The target is heat shock protein HslJ, from Pseudomonadota.

Target sequence: MMTDAGRLTRWLLIAVPVPGISWAAALSADRAAQRVPLMGQVWVLRDLQNDRVARSRPEAATIAFFKGHVIAGTVSCNSVGGRELTWTAKTSSSGTFSHDASQATIMTVVGCPKVEALRLGGRFWEMMKTASAWSIAGATLTISFSDRTTASLMPAPIGTPHDSRRNGR

Starting minibinder sequence: MLLELYISSRPGDGGDPPSDKIVDTSKTVDVNDNIPEALEVLDKLLELVDKFGSAEVLFDGEWFRVDKDDKEAALAFFLDRILRR

Predicted structure:
């Protein structure tokens, strides 16, 4: 005859979210691994031109894609936007960029304390001036530049974006 | 951090609407736990600005007016605030 431990075990197997970060993080990782659409993500720079230094500086650059072909992003503690750079999908996992020199890129220019992140993010957004194509394989967004180099980006984790979010104190 | 997109074209319970346009849209998102939903709200903001010429956004207790001329700058500003510390 099963004791109370058997009943508690079934309850724990079926219903117990361990309230805590690990359960939420595991669910977030599963969703990101299965399918990652271009929109609805904040893409965090991981590699730029085969340089992995962005992996230790996830605040260096982010990019996000919006309806109406709109792009916005960040460079360290500065924001980036405007109408000069737009995106187009050819498929759900690939597409192109368009550049309209009659439009502006808008960027804030506040002083950021993390100089290396600012420099790296600035290099990424400078390369974006030549961005020609994007593609997604798994959870990796790859952006191709006119010099045949690439950038690799991955989605920000749900509930724990890059380090700048934790700087609330 | 709470992102709200509120554009009201009708008088509420005695409050003045923040916009003079006829739009009945309201969305509230806690951006700390719902980045994808916050991005969806920003997409809606762009749609409303395109459709009506302007929209007003309540973000973290402050009102912002966004029009067609500055919608991309406003988007970048809100994205930065959503992602910030």
């Amino acid at each position: 005859m099963m004791t109370d431990a058997g009943r508690l075990t079934r309850w724990l197997l079926i219903a117990v979210p361990v309230p805590g970060i690990s359960w939420a993080a595991a669910l977030s990782a599963d969703r990101a691994a299965q399918r990652v659409p271009l929109m609805g993500q904040v893409w965090v720079l991981r590699d730029l031109q085969n340089d992995r230094v962005a992996r230790s500086r996830p605040e260096a650059a982010t990019i996000a894609f919006f309806k109406g072909h709109v792009i916005a992003g960040t460079v360290s503690c500065n924001s980036v936007g405007g109408r000069e750079l737009t995106w187009t999908a050819k498929t759900s996992s690939s597409g192109t960029f368009s550049h309209d020199a009659s439009q502006a890129t808008i960027m804030t220019v506040v002083g950021c304390p993390k100089v290396e992140a600012l420099r790296l993010g600035g290099r990424f957004w400078e390369m974006m001036k030549t961005a020609s194509a994007w593609s997604i394989a798994g959870a990796t967004l790859t952006i191709s530049f006119s010099d045949r180099t690439t950038a690799s980006l991955m989605p920000a984790p749900i509930g724990t974006p890059h380090d700048s979010r934790r700087n609330g104190r | 951090m709470l992102l709200e997109l509120y554009i009201s074209s009708r008088p509420g319970d005695g409050g003045d609407p923040p916009s003079d346009k006829i739009v009945d849209t309201s969305k509230t998102v806690d951006v700390n736990d719902n980045i994808p939903e916050a991005l969806e709200v920003l997409d809606k903001l762009l749609e409303l600005v395109d459709k009506f010429g302007s929209a007003e956004v309540l973000f973290d207790g402050e009102w912002f007016r966004v029009d067609k001329d500055d919608k991309e700058a406003a988007l970048a500003f809100f994205l930065d605030r959503i992602l910030r510390r």

All structures and binding effects described here are model predictions, not experimental findings.

Problem: Would you expect the binder substitutions Glu72 to Tyr and Arg85 to Lys to loosen the starting design's hold on the target?

Solution: Yes, the predicted hold loosens greatly. Glu72, in the binder's second helix, lies against target Gly82 and forms a salt bridge with target Arg83, while the terminal Arg85 only grazes the target. Tyrosine removes the charge and adds bulk, a plausible cause, but the variant cannot be placed reliably and neither substitution is tested alone. The starting design remains the incumbent, the best so far and the basis of the next design.

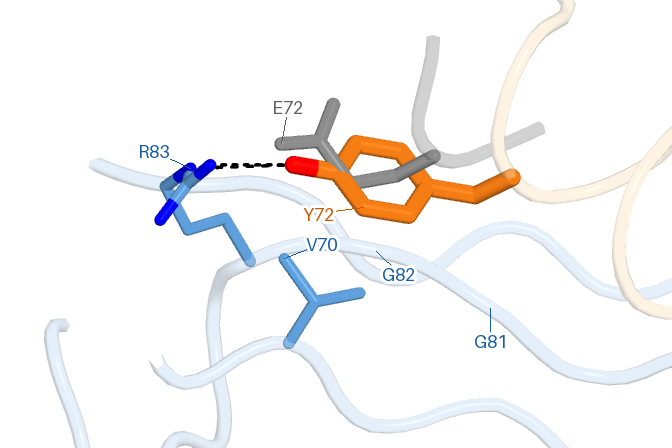
Glu72 to Tyr near target Val70, Gly82 and Arg83, with the old side chain gray, the new one orange and target residues blue. Each close-up shows one of several predicted models, with close polar atoms joined by dashes; only those that persist from model to model count as bonds in the text.

Problem: Would Asn32 to Trp with Arg84 to Asp tighten or loosen the grip on the target?

Solution: Loosen it, the model predicts. The binder's loop residue Asn32 and second-helix Arg84 both merely brush target Arg165, and the variant settles into no dependable position. Such faint contacts do not explain the loss. The incumbent stays.

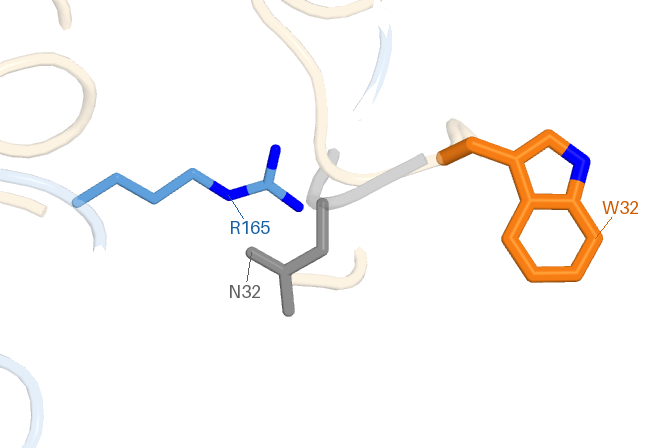
Asn32 to Trp near target Arg165, overlaid on the earlier pose.

Problem: Should Leu75 to Tyr with Arg85 to Ala be avoided?

Solution: Yes, predicted binding drops sharply. Leu75, in the binder's second helix, nestles against target Phe66, Val70 and Ala72. A larger ring with a polar hydroxyl may fit this nonpolar patch poorly. However, the variant's placement is uncertain, and a cost from losing the peripheral Arg85 cannot be excluded. Both substitutions are dropped.

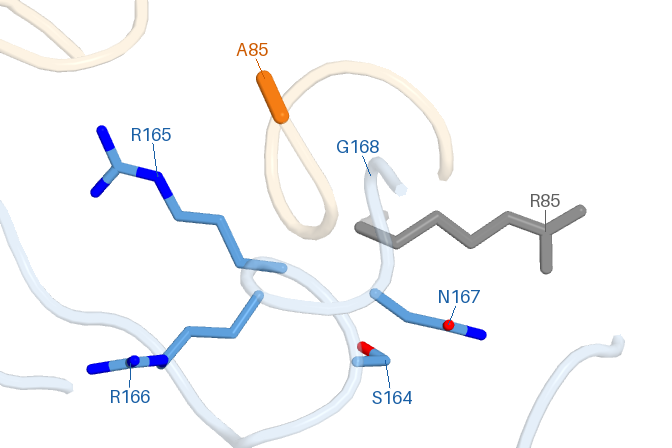
Arg85 to Ala near target Arg165 and Asn167, overlaid on the earlier pose.

Problem: Does binding rise after Ile7 to Phe and Ile82 to Leu?

Solution: No, it is predicted to fall. Neither Ile7, in the binder's first strand, nor Ile82, in its second helix, keeps contact with the target, and the variant has no reliable pose. The contacts offer no explanation, though the binder's own packing could be disturbed. The incumbent is unchanged.

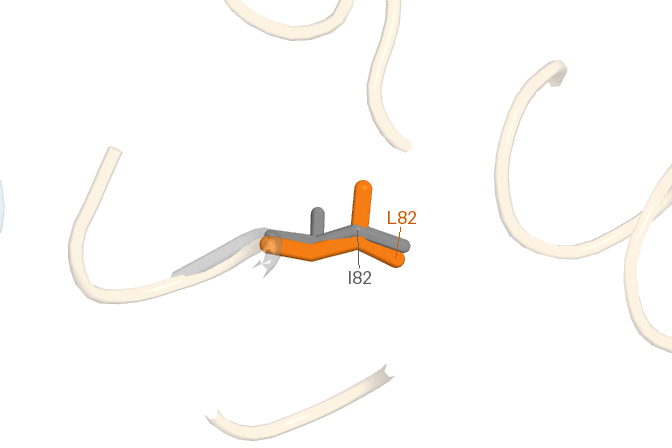
Ile82 to Leu, overlaid on the earlier pose, with no target residue close enough to draw.

Problem: Do Ala73 to Phe and Phe78 to Leu reduce the binder's affinity for the target?

Solution: No, predicted affinity increases. Both sit in the binder's second helix. Ala73 reaches only target Ile106, whereas phenylalanine covers Thr108 as well, and position 78 stays off the interface. Nearby, binder Glu72 and Ala76 gain contact with target Val70 and Ala72 respectively, while binder Leu79 leaves target Gly73. The ring's wider nonpolar coverage is a likely contributor, although it is not tested alone. This design becomes the incumbent.

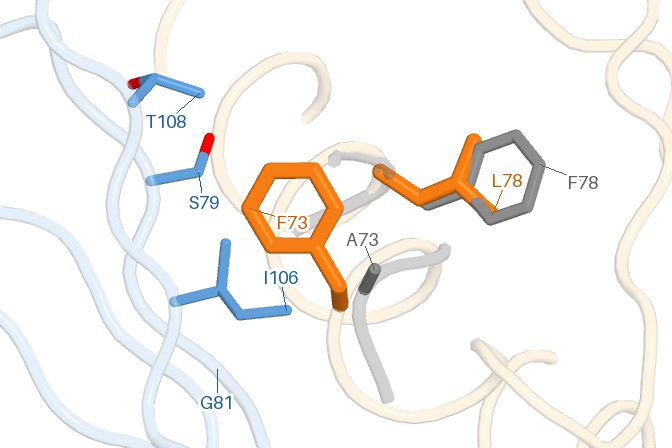
Ala73 to Phe and Phe78 to Leu, with target Ser79, Ile106 and Thr108.

Problem: How does the Leu83 to His variant bind the target compared with the incumbent?

Solution: It is predicted to bind far more weakly. Leu83, near the end of the binder's second helix, rests on target Val42 and Thr62. With histidine there, the model finds no convincing complex. Since this is the only change, the site appears to favor a greasy side chain over a polar ring. Leucine stays.

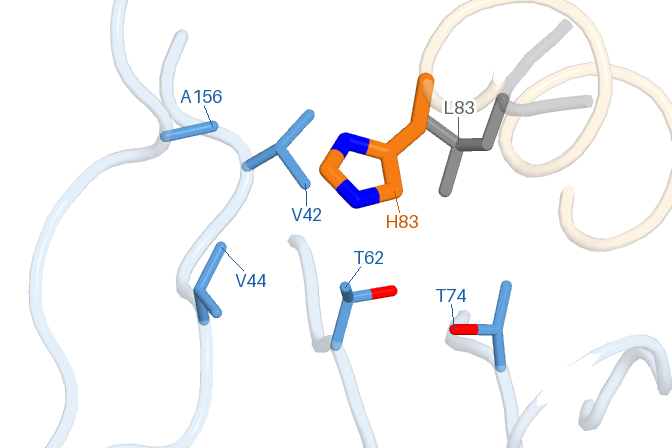
Leu83 to His near target Val42, Val44 and Thr62.

Problem: Would you expect Leu75 to Asp to loosen this binder's hold on the target?

Solution: Yes, the computed hold is much looser. In the incumbent, Leu75 sits against target Phe66 and Ala72, and the aspartate variant cannot be positioned with confidence. Burying a carboxylate on this nonpolar surface would probably strip away its water without supplying a partner. The substitution is discarded.

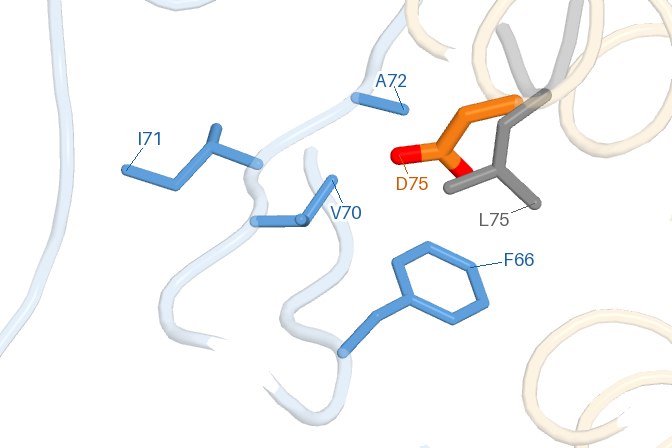
Leu75 to Asp near target Phe66, Val70 and Ala72, overlaid on the earlier pose.

Problem: Would Phe77 to Ile tighten or loosen the grip on the target?

Solution: Tighten it, according to the model. Either side chain at this second-helix position only skims target Ser79, and binder Leu75 and Ala76 actually lose contact with target Ala72. The contacts therefore do not account for the gain. Ile77 joins the incumbent.

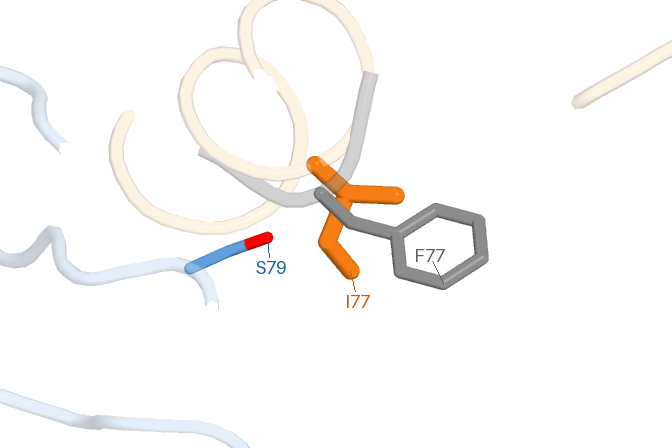
Phe77 to Ile near target Ser79.

Problem: Should Lys21 to Ser be avoided?

Solution: Not necessarily; it is about neutral for predicted binding. This binder loop position has no lasting target contact as lysine or serine, so its charge probably matters little to the interface. The incumbent keeps Lys21.

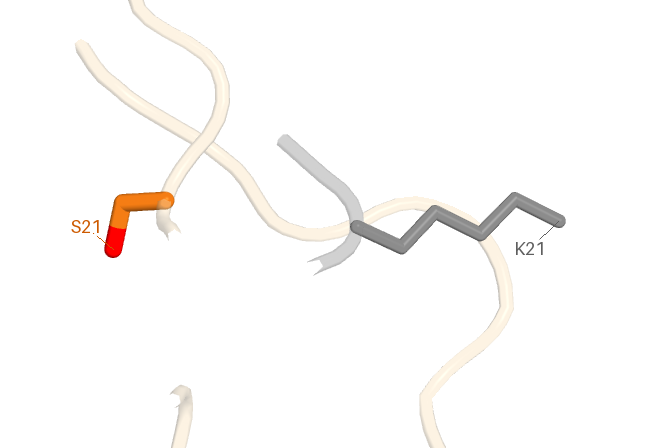
Lys21 to Ser, with the old binder overlaid on the new pose and no target residue close enough to draw.

Problem: Does binding rise after Leu75 to Ala and Asp80 to Ser?

Solution: No, predicted binding stays roughly flat. In the binder's second helix, Ala75 gives up target Phe66 and just brushes Ala72. Ser80 keeps aspartate's hydrogen bond to target Ser79 but loses contact with Thr74. Meanwhile, binder Ala76 gains contact with target Ala72 and a backbone hydrogen bond to target Ser79, and binder Leu79 regains target Gly73. These gains may offset the losses. Position 75 thus seems to tolerate a smaller nonpolar residue, at least in this pairing. Neither substitution is kept.

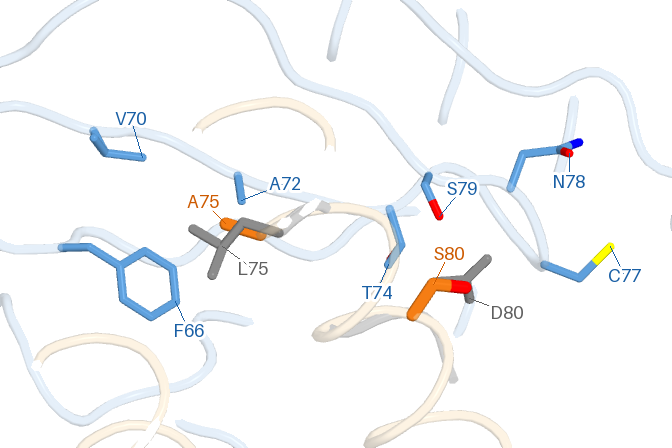
Leu75 to Ala and Asp80 to Ser, with target Phe66, Ala72, Thr74 and Ser79.

Problem: Do Glu72 to Gly and Asp80 to Asn reduce the binder's affinity for the target?

Solution: No, affinity increases in the prediction. Gly72 surrenders the salt bridge to target Arg83 and only lightly meets the neighboring strands. Binder Asp69 now pairs with that arginine, binder Lys68 loses its backbone hydrogen bond to it, and binder Glu47 bridges to target Lys67.

Asn80 retains the contacts with target Thr74 and Ser79 and adds a hydrogen bond to the backbone of target Cys77, plausibly because its amide can donate where aspartate cannot. The credit cannot be divided, but Glu72's salt bridge is evidently replaceable, so bulk may have been tyrosine's greater problem there. Both substitutions enter the incumbent.

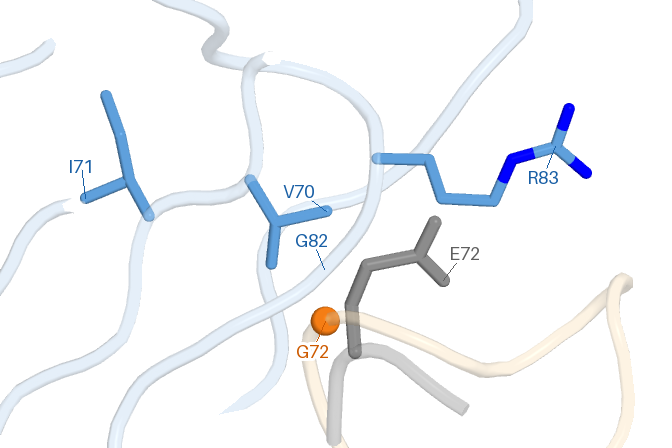
Glu72 to Gly near target Val70, Gly82 and Arg83.

Problem: How does the variant with Ile35 to Lys and Lys44 to Asp bind compared with the incumbent?

Solution: It is predicted to bind more tightly. Both positions lie in the binder's first helix. Ile35 hardly reaches target Val42, whereas Lys35 lies against target Ile158, perhaps using the nonpolar stem of its side chain. Lys44 has no stable target contact, while Asp44 comes just within reach of target Lys67, where a negative charge should be more welcome. Either could help, and both are carried forward.

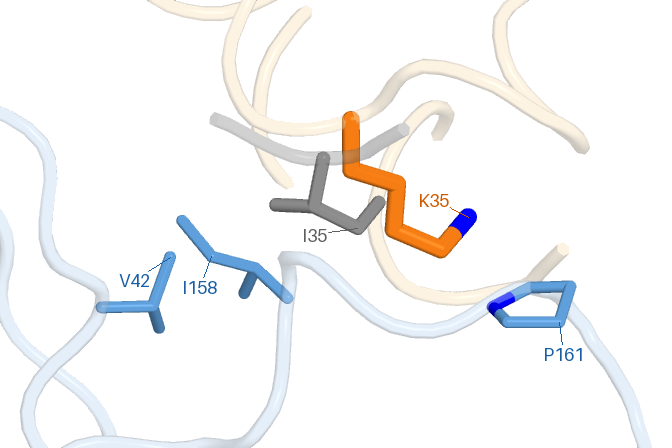
Ile35 to Lys near target Val42, Ile158 and Pro161.

Problem: Would you expect Pro36 to Ala to loosen this binder's hold on the target?

Solution: No, the modelled hold is about unchanged. Pro36, in the binder's first helix, touches target Ile158 and Gly159. Alanine, which has the backbone NH that proline lacks, makes a backbone-to-backbone hydrogen bond with Ile158 and contacts that residue, Thr160 and Pro161. Binder Asn34 also hydrogen-bonds to the backbone of target Thr160. These additions bring no clear predicted benefit, so Pro36 stays.

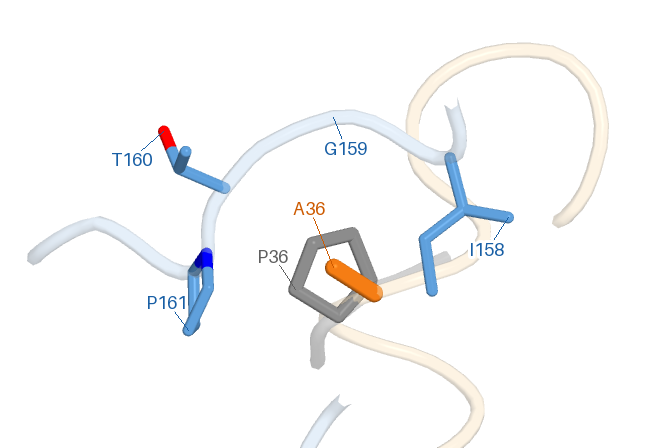
Pro36 to Ala near target Ile158, Gly159, Thr160 and Pro161.

Problem: Would Asp69 to Glu with Phe73 to Val tighten or loosen the grip on the target?

Solution: Loosen it, the model indicates. In the binder's loop, Glu69 keeps the negative charge but loses the salt bridge to target Arg83, suggesting that length matters too. Val73, like the original alanine, reaches target Ile106 but not Thr108. Binder Ala76 also loses its packing against target Ser79, while binder Leu75 gains target Val70. Either substitution could be responsible, and neither is adopted.

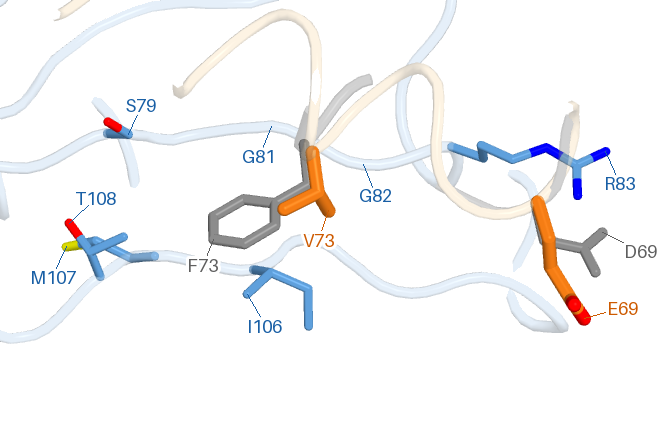
Asp69 to Glu and Phe73 to Val, with target Arg83, Ile106 and Thr108.

Problem: Should Leu46 to Tyr with Glu47 to Phe be avoided?

Solution: Yes, computed binding drops steeply. In the binder's first helix, Leu46 touches target Phe66 and Val70, but tyrosine keeps only Val70. Phe47 cannot replace glutamate's salt bridge to target Lys67 and loses contact altogether. The bridge from binder Asp69 to target Arg83 also disappears, as does the packing of binder Ala76 against target Ser79. Together the two rings seem to unsettle both helices' contacts. The incumbent stands.

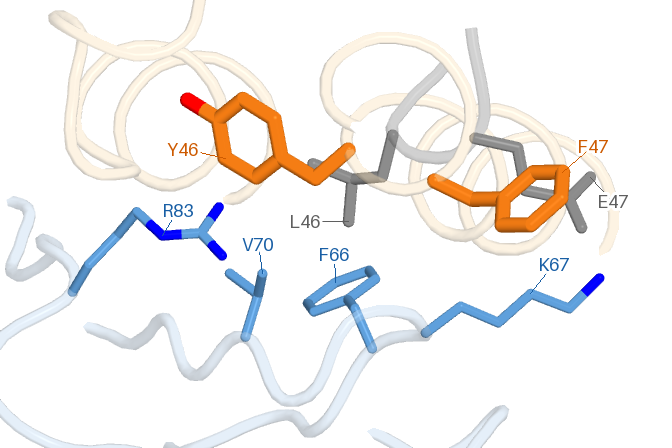
Leu46 to Tyr and Glu47 to Phe, with target Phe66, Lys67 and Val70.

Problem: Does binding rise after Lys71 to Leu and Asn80 to Glu?

Solution: No, it falls heavily in the prediction. Position 71, in the binder's second helix, trades a glancing contact with target Val70 for one with Arg83. Glu80 still touches target Thr74 but loses the hydrogen bonds to Cys77 and Ser79. Binder Asp69 loses its salt bridge, while binder Leu75 gains target Val70. Aspartate, serine and asparagine at position 80 all bond to target Ser79, so glutamate may be too long, though Leu71 could share the blame. Neither is kept.

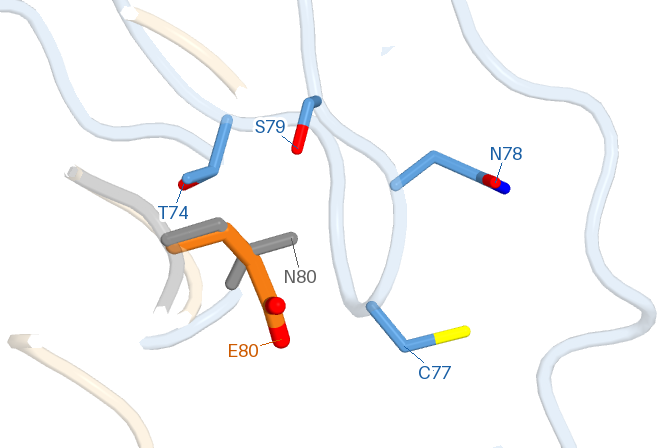
Asn80 to Glu near target Thr74, Cys77 and Ser79.

The best design overall carries Ile35 to Lys, Lys44 to Asp, Glu72 to Gly, Ala73 to Phe, Phe77 to Ile, Phe78 to Leu and Asp80 to Asn. It is predicted to bind far better than the start, with a confidently modelled interface.

Final sequence: MLLELYISSRPGDGGDPPSDKIVDTSKTVDVNDNKPEALEVLDDLLELVDKFGSAEVLFDGEWFRVDKDDKGFALAILLNRILRR

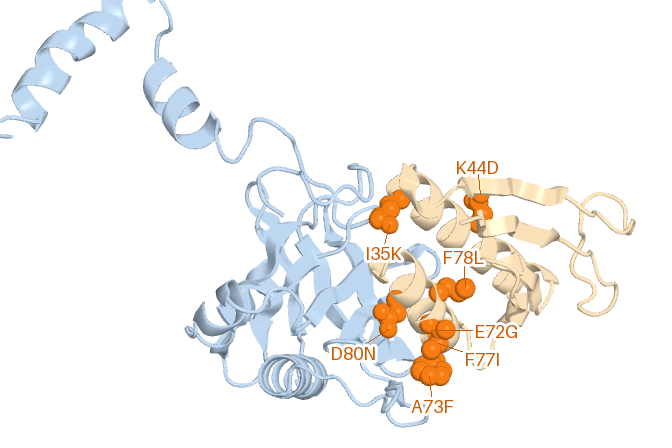
The final complex, with the target pale blue, the binder pale orange and side chains that differ from the start as orange spheres.

For this target, the predictions favor two helices laying nonpolar side chains across its strands. Binder Leu39, Leu42, Leu46 and Leu75 gather around target Phe66, binder Ala76 and Leu79 meet target Ala72, and binder Leu83 covers target Val42. The favored designs also have an aromatic ring at binder position 73, spanning target Ile106 and Thr108, and glycine at 72.

Around this core, the predictions favor a short polar residue at binder position 80, especially asparagine, which bonds to target Cys77 and Ser79. Binder Glu47 and Asp69 supply negative partners for target Lys67 and Arg83, binder Asp43 hydrogen-bonds to the backbone of target Lys67, and binder Lys35 and Pro36 rest on target Ile158.

The clearest things to avoid in the binder are aspartate at 75 and histidine at 83. Judging from paired substitutions only, the predictions also disfavor tyrosine at 46, 72 or 75, phenylalanine at 47, valine at 73, and glutamate at 69 or 80.